# Editing a nanobody against an alpha/beta fold hydrolase

The starting design is a 118-residue nanobody (VHH) set against a largely helical surface of an alpha/beta fold hydrolase from Nocardia jiangxiensis, possibly one domain of that protein. Every structure here, and every gain, loss or tie, is computed rather than measured.

Target sequence: MRFVLVHGGFHGAWCWGRTISELRQLGHDAIAIDLPGHGDRRDQRSTLSDRRDAIVEAVEPGDVLVGHSSGGYDITVAADVIPELLRHLVYLAASLPLEGRTLLEATGGALRVKRAMDRSRT

Starting binder: QVQLVQSGGGLVQAGGSLRLSCAASVRDYSVLLMGWYRQAPGKQRELVADITKGGTTEYADSGKGRFTISRDNAKNTVYLQMNRLKPEDTAVYYCHALVFRRRTRKAWGQGTQVTVSS

Numbering is sequential along each chain, not by an antibody scheme. In CDR1, binder L33 rests against target R52, which also forms a salt bridge with D50 of CDR2. Binder T52 touches target V81, and binder T56 packs against and hydrogen-bonds to target D80. From CDR3, F100 covers target P61 and L85, T104 meets target V56, and K106 pairs with target E57. Framework R45 makes a backbone hydrogen bond with the target's own R45.

Each design is compared with the reference, the best design so far, which at first is this one.

## Design 1: L32→F/T56→N

Variant L32→F/T56→N gives predicted affinity on a par with the reference. Binder L32 only grazes target V81, I82 and E84, whereas the larger F32 packs against target I82 and L85. Binder N56, also polar, keeps the hydrogen bond to target D80. The added packing brings no net benefit, and neither edit is kept.

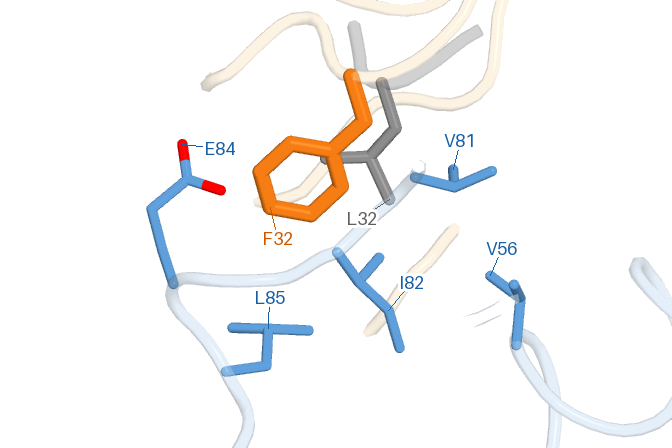
L32→F near target V81, I82, E84 and L85, with the old side chain gray, the new one orange and target residues blue. These views use one predicted model apiece and draw its polar contacts as dashes; only those that persist from model to model count as bonds in the text.

## Design 2: L33→I/F100→W

If L33→I/F100→W is made, binding is predicted to be comparable. Binder I33 still touches target R52 and adds V81, while W100 covers target P61 and L85 as F100 did. Binder L32 settles against target V81, and binder D50 and E58 gain hydrogen bonds to target S49. These conservative swaps seem tolerated, but the reference stands.

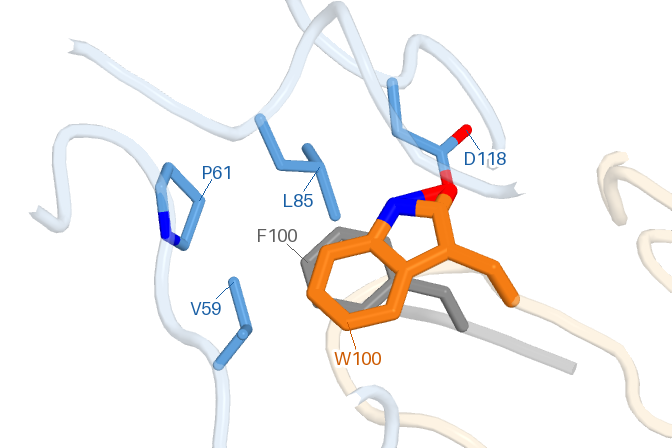
F100→W beside target V59, P61 and L85.

## Design 3: L32→F/L98→Y

Within the binder, L32→F/L98→Y increases predicted affinity. In CDR3, L98 hardly reaches target D53 and V56. Y98 lies against both and hydrogen-bonds to target E57, its ring and hydroxyl suiting a helix face that mixes nonpolar and acidic groups. Binder F32 again meets target I82 and L85. Since design 1 also had F32 and tied, Y98 is the likelier contributor, though it is not tested alone. Both edits enter the reference.

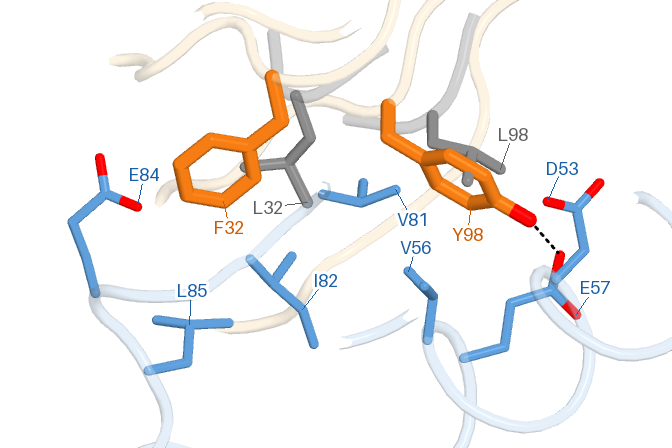
L98→Y and L32→F with target D53, V56, E57, I82 and L85.

## Design 4: D50→Y/R102→I

Against the reference, D50→Y/R102→I computes as strongly negative for binding. The model finds no reliable placement, so new contacts cannot be read. Binder R102 only brushes target P61, but binder D50 pairs with target R52. Replacing that acid with a bulky neutral ring is a plausible cause. The edits are dropped.

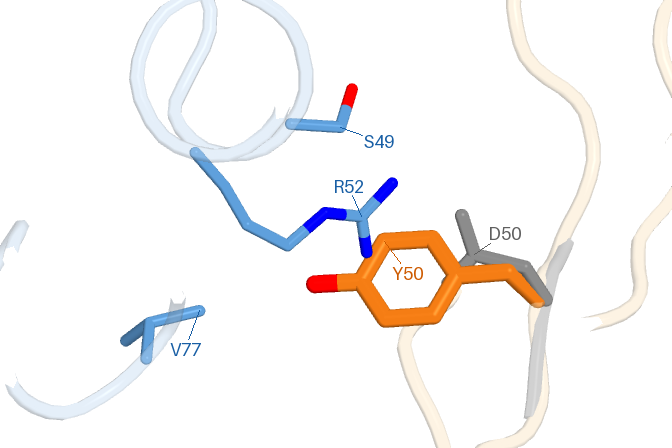
D50→Y, laid onto the reference pose, near target S49, R52 and V77.

## Design 5: L33→Y/T52→V

The call for L33→Y/T52→V is that predicted binding is down. The binder shifts, with Y33 on target V81 instead of R52, and V52 keeping target V81 but leaving D80. Binder Y37 now hydrogen-bonds to target R52, and the binder's G54 backbone and F32 reach target E84.

These gains apparently fail to repay the loss of binder D50's salt bridge, binder T56's hydrogen bond and F32's contact with target I82. The reference is unchanged.

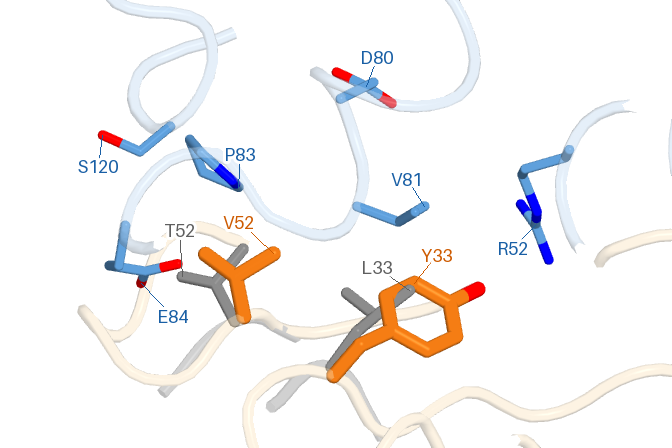
T52→V and L33→Y, with the old binder laid onto the new pose, near target R52, D80, V81 and E84.

## Design 6: L33→Y/D50→G/G54→A/G55→L

L33→Y/D50→G/G54→A/G55→L is predicted to strongly disfavor complex formation, and its placement is uncertain. Binder L33 and D50, both partners of target R52, are replaced together. The two CDR2 glycines have no steady target contact, although adding side chains could restrict their loop. The causes cannot be separated, and nothing is kept.

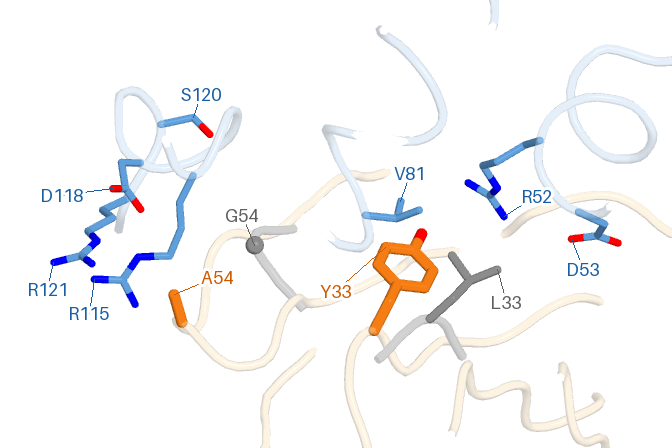
L33→Y and G54→A with target R52, D53, V81 and D118.

## Design 7: T56→N/Y98→R

Variant T56→N/Y98→R gives a large predicted loss, with no dependable pose. Binder N56 preserved the bond to target D80 in design 1, so suspicion falls on R98. Arginine might seem a match for target D53 and E57, but it probably cannot replace the tyrosine ring against target V56. The reference holds.

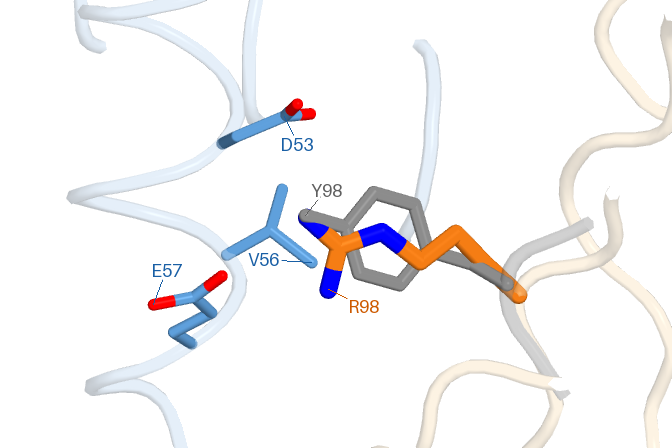
Y98→R beside target D53, V56 and E57.

## Design 8: F32→G/D50→S/G54→N/R102→Y

If F32→G/D50→S/G54→N/R102→Y is made, predicted binding is much poorer, and no convincing complex emerges. Binder G32 has no side chain to offer target I82 and L85, and S50 has no charge for target R52. Those losses probably matter more than the edits at binder 54 and 102, which had little or no contact. All are discarded.

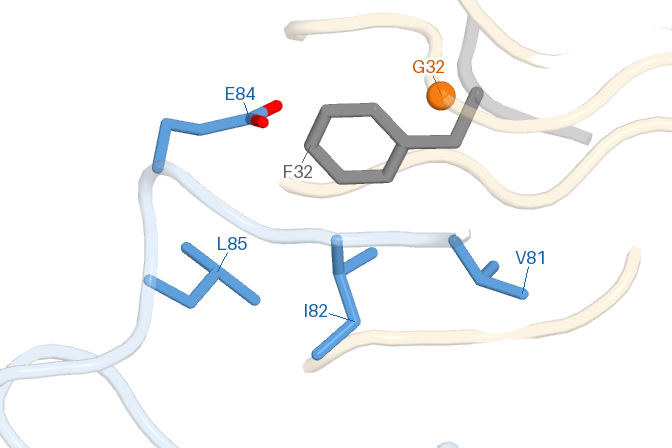
F32→G near target V81, I82, E84 and L85.

## Design 9: Y98→D/F100→N

Within the binder, Y98→D/F100→N sharply decreases predicted affinity and leaves the pose unresolved. Both CDR3 rings become small polar groups. D98 would bring negative charge toward target D53 and E57, while N100 would poorly cover nonpolar target P61 and L85. Either could explain the loss, and neither is kept.

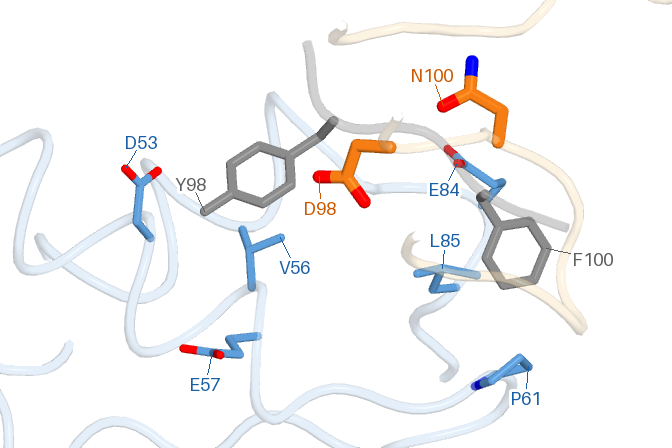
Y98→D and F100→N with target D53, V56, E57, P61 and L85.

## Design 10: L33→R/D50→G/G55→N/R103→G

Computed against the reference, L33→R/D50→G/G55→N/R103→G is strongly negative for binding, with no trustworthy pose. Binder R33 would put a positive charge beside target R52 just as G50 removes the balancing acid, which is a likely source of trouble. Binder 55 and 103 have no steady contacts to lose. The reference stays.

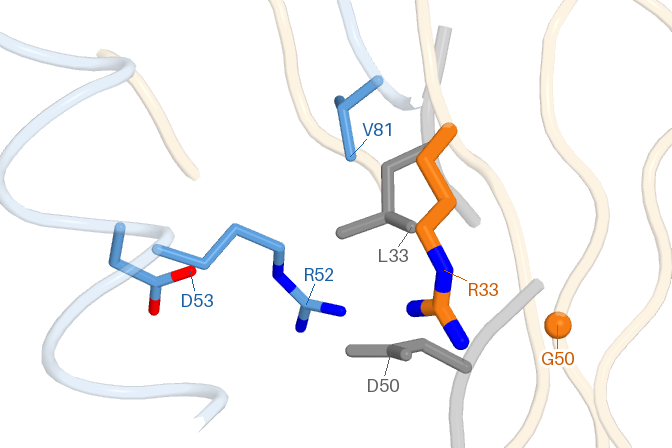
L33→R and D50→G near target R52, D53 and V81.

## Design 11: F32→Y/E58→D/F100→Y/T104→S

The call for F32→Y/E58→D/F100→Y/T104→S is that predicted binding is far down. The model cannot settle on a placement, although each edit is conservative. Binder E58 and T104 make only glancing contact in the reference. The new hydroxyls at binder 32 and 100 may be costly to bury against target I82, L85 and P61, but this is conjecture. None carries forward.

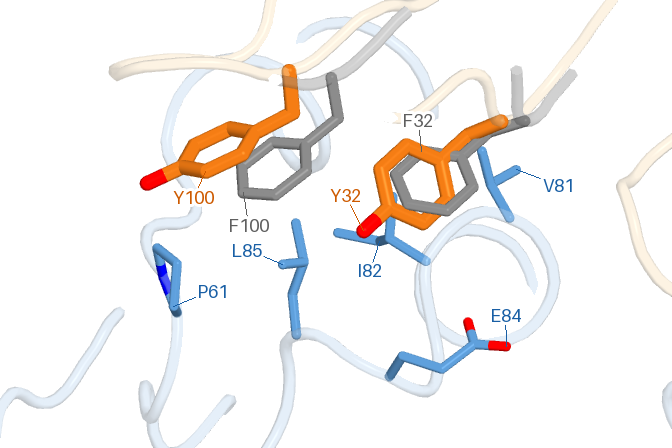
F32→Y and F100→Y with target P61, V81, I82 and L85.

## Design 12: F32→P/L33→Y/K53→S/T104→V

F32→P/L33→Y/K53→S/T104→V is predicted to strongly favor complex formation. The pose shifts, with binder P32 retaining target I82 and L85 and Y33 resting on target V81. Binder V104 packs against target V56, a nonpolar match that T104 only grazed. Binder S53, like K53, has little contact with target E84.

Binder T52 moves from target D80 and V81 to P83, and framework Y37 hydrogen-bonds to target R52. Binder D50 loses its salt bridge and sits near the like charge of target D80, so that bridge is evidently dispensable here.

Y33 also appeared in design 5, which lost ground, so its value seems to depend on its neighbors. Proline may stiffen CDR1 helpfully, but no edit is isolated. All four enter the reference.

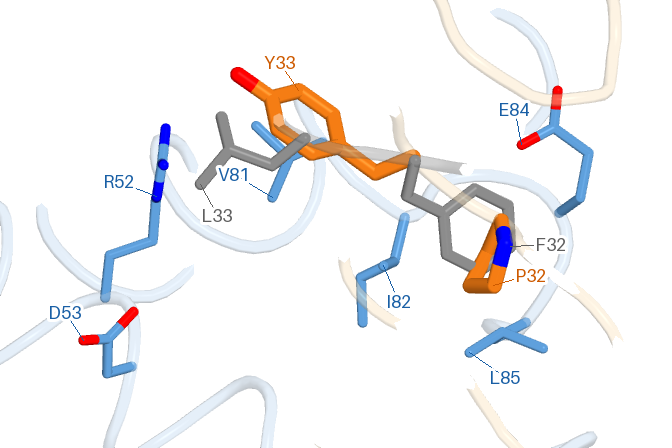
F32→P and L33→Y with target R52, V81, I82 and L85.

## Design 13: E58→N/F100→M

Variant E58→N/F100→M gives predicted parity. Binder N58 removes an acid from near target D80 and only skims target R115, R119 and R121. Binder D50's close approach to D80 also disappears. Flexible, nonpolar M100 keeps target P61 and adds L85. The contacts look better and do not explain the tie. The reference is retained.

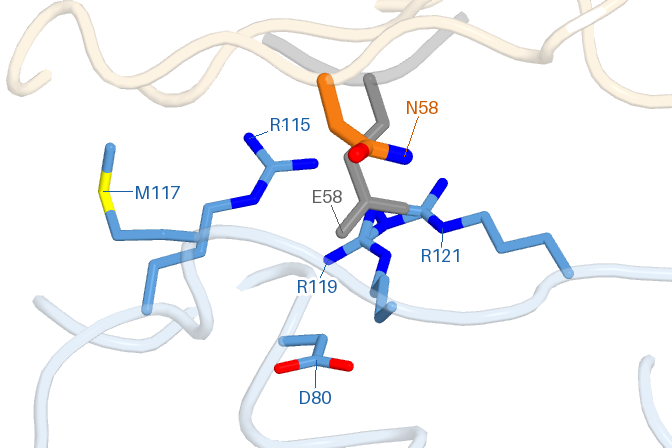
E58→N near target D80, R115, R119 and R121.

## Design 14: Y33→R/S53→N

If Y33→R/S53→N is made, binding is expected to be much poorer, and no firm pose is found. Binder S53 is marginal to target E84, whereas Y33 lies on target V81. A charged R33 would suit that valine poorly and might repel target R52, as suspected in design 10. Both edits are dropped.

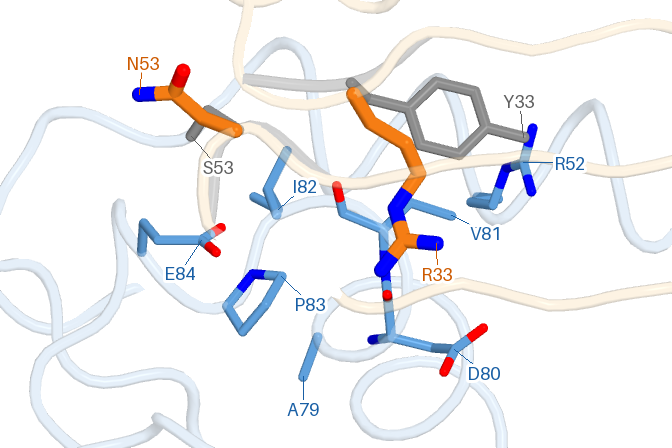
Y33→R and S53→N, laid onto the reference pose, near target R52, V81 and E84.

## Design 15: Y33→L/K106→S

Within the binder, Y33→L/K106→S greatly decreases predicted affinity. Binder K106 packs against target D53, forms a salt bridge with it and makes a backbone hydrogen bond with target E57. Short, neutral S106 only grazes E57.

Binder L33 still touches target V81, but the pose shifts. Binder P32 and T52 also meet V81, P32 leaves target L85, and binder Y37 releases target R52. Binder D50 regains its bridge to R52 without rescuing the design. Either edit could be responsible, and neither is kept.

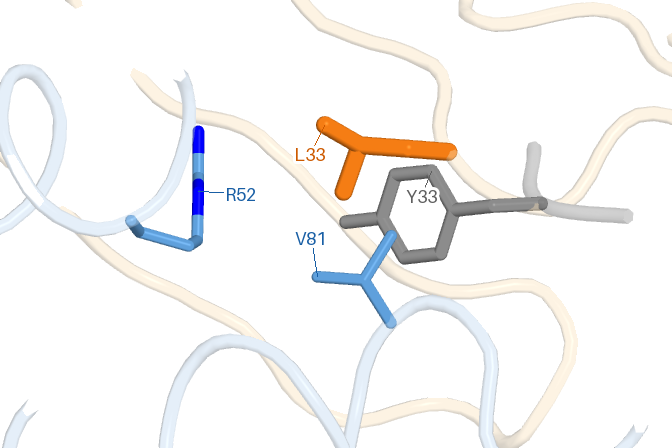
Y33→L beside target R52 and V81.

## Design 16: P32→I/F100→Q

Against the reference, P32→I/F100→Q computes as strongly negative for binding, and the binder cannot be placed reliably. I32 is nonpolar enough for target I82 and L85 but lacks proline's backbone constraint. Q100 offers a polar amide to target P61, where F, W and M have been tolerated. The effects cannot be separated, and the reference stands.

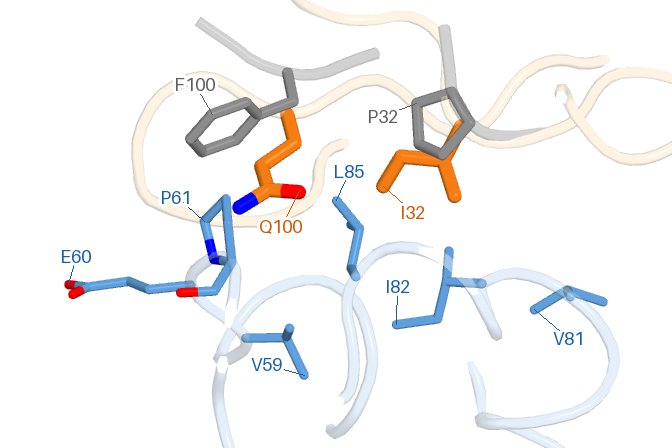
P32→I and F100→Q, laid onto the reference pose, with target P61, I82 and L85.

## Design 17: Y98→K/V104→P

The call for Y98→K/V104→P is that predicted binding is far down, with no credible pose. In the reference, binder Y98 hydrogen-bonds to target R52 and D53 while covering V56 and V81, a double role lysine is unlikely to fill. P104 could also distort CDR3 where valine meets target V56. Neither edit is kept.

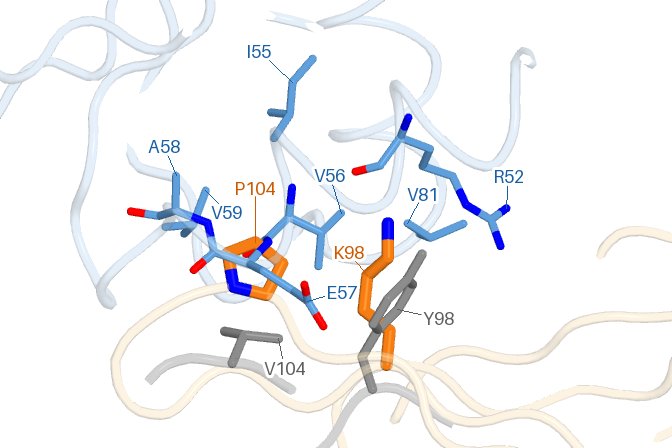
Y98→K and V104→P, laid onto the reference pose, near target R52, V56, E57 and V81.

## The resulting design

The best design overall is design 12, which carries L32→P/L33→Y/K53→S/L98→Y/T104→V relative to the start. Its predicted binding is far better than the starting design's, and its interface is modelled with moderate confidence.

Final binder: QVQLVQSGGGLVQAGGSLRLSCAASVRDYSVPYMGWYRQAPGKQRELVADITSGGTTEYADSGKGRFTISRDNAKNTVYLQMNRLKPEDTAVYYCHAYVFRRRVRKAWGQGTQVTVSS

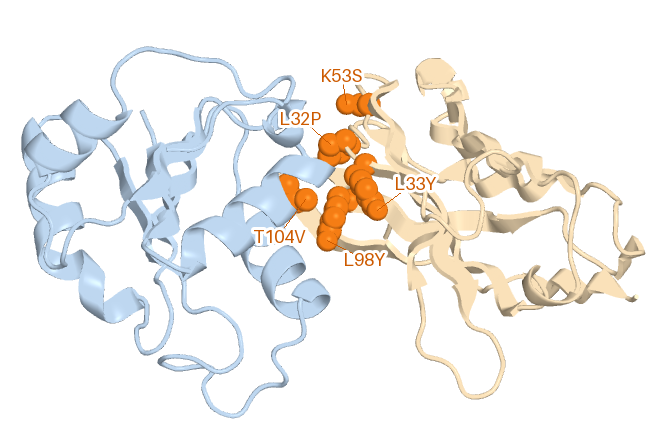
The whole final complex, with the target pale blue, the binder pale orange and side chains that differ from the start as orange spheres.

## What this target wants

The predictions favor nonpolar cover for target V56, P61, V81, I82 and L85, with polar partners for the charges around them. Because edits always come in groups, preferences at single positions are inferences.

In CDR3, they favor tyrosine at binder 98, bridging the nonpolar patch and target R52 and D53. Binder 100 suits a sizeable hydrophobic side chain such as F, W or M against target P61. Binder V104 suits target V56, and K106 supplies a positive charge for target D53.

In CDR1, the favored combination is P32 on target I82 and L85 with Y33 on target V81. In that pose, framework Y37 hydrogen-bonds to target R52. Binder T52 rests on target P83 and, along with the G54 backbone, hydrogen-bonds to target E84.

The predictions argue against charged residues at binder 98, arginine at 33, polar amides at 100, and glycine or tyrosine at 32. Every design replacing binder D50 also fares badly, although all carry other edits and precede the pose that gives up its salt bridge. Extra contacts, a restored salt bridge or less like-charge crowding at target D80 do not by themselves ensure better predicted binding.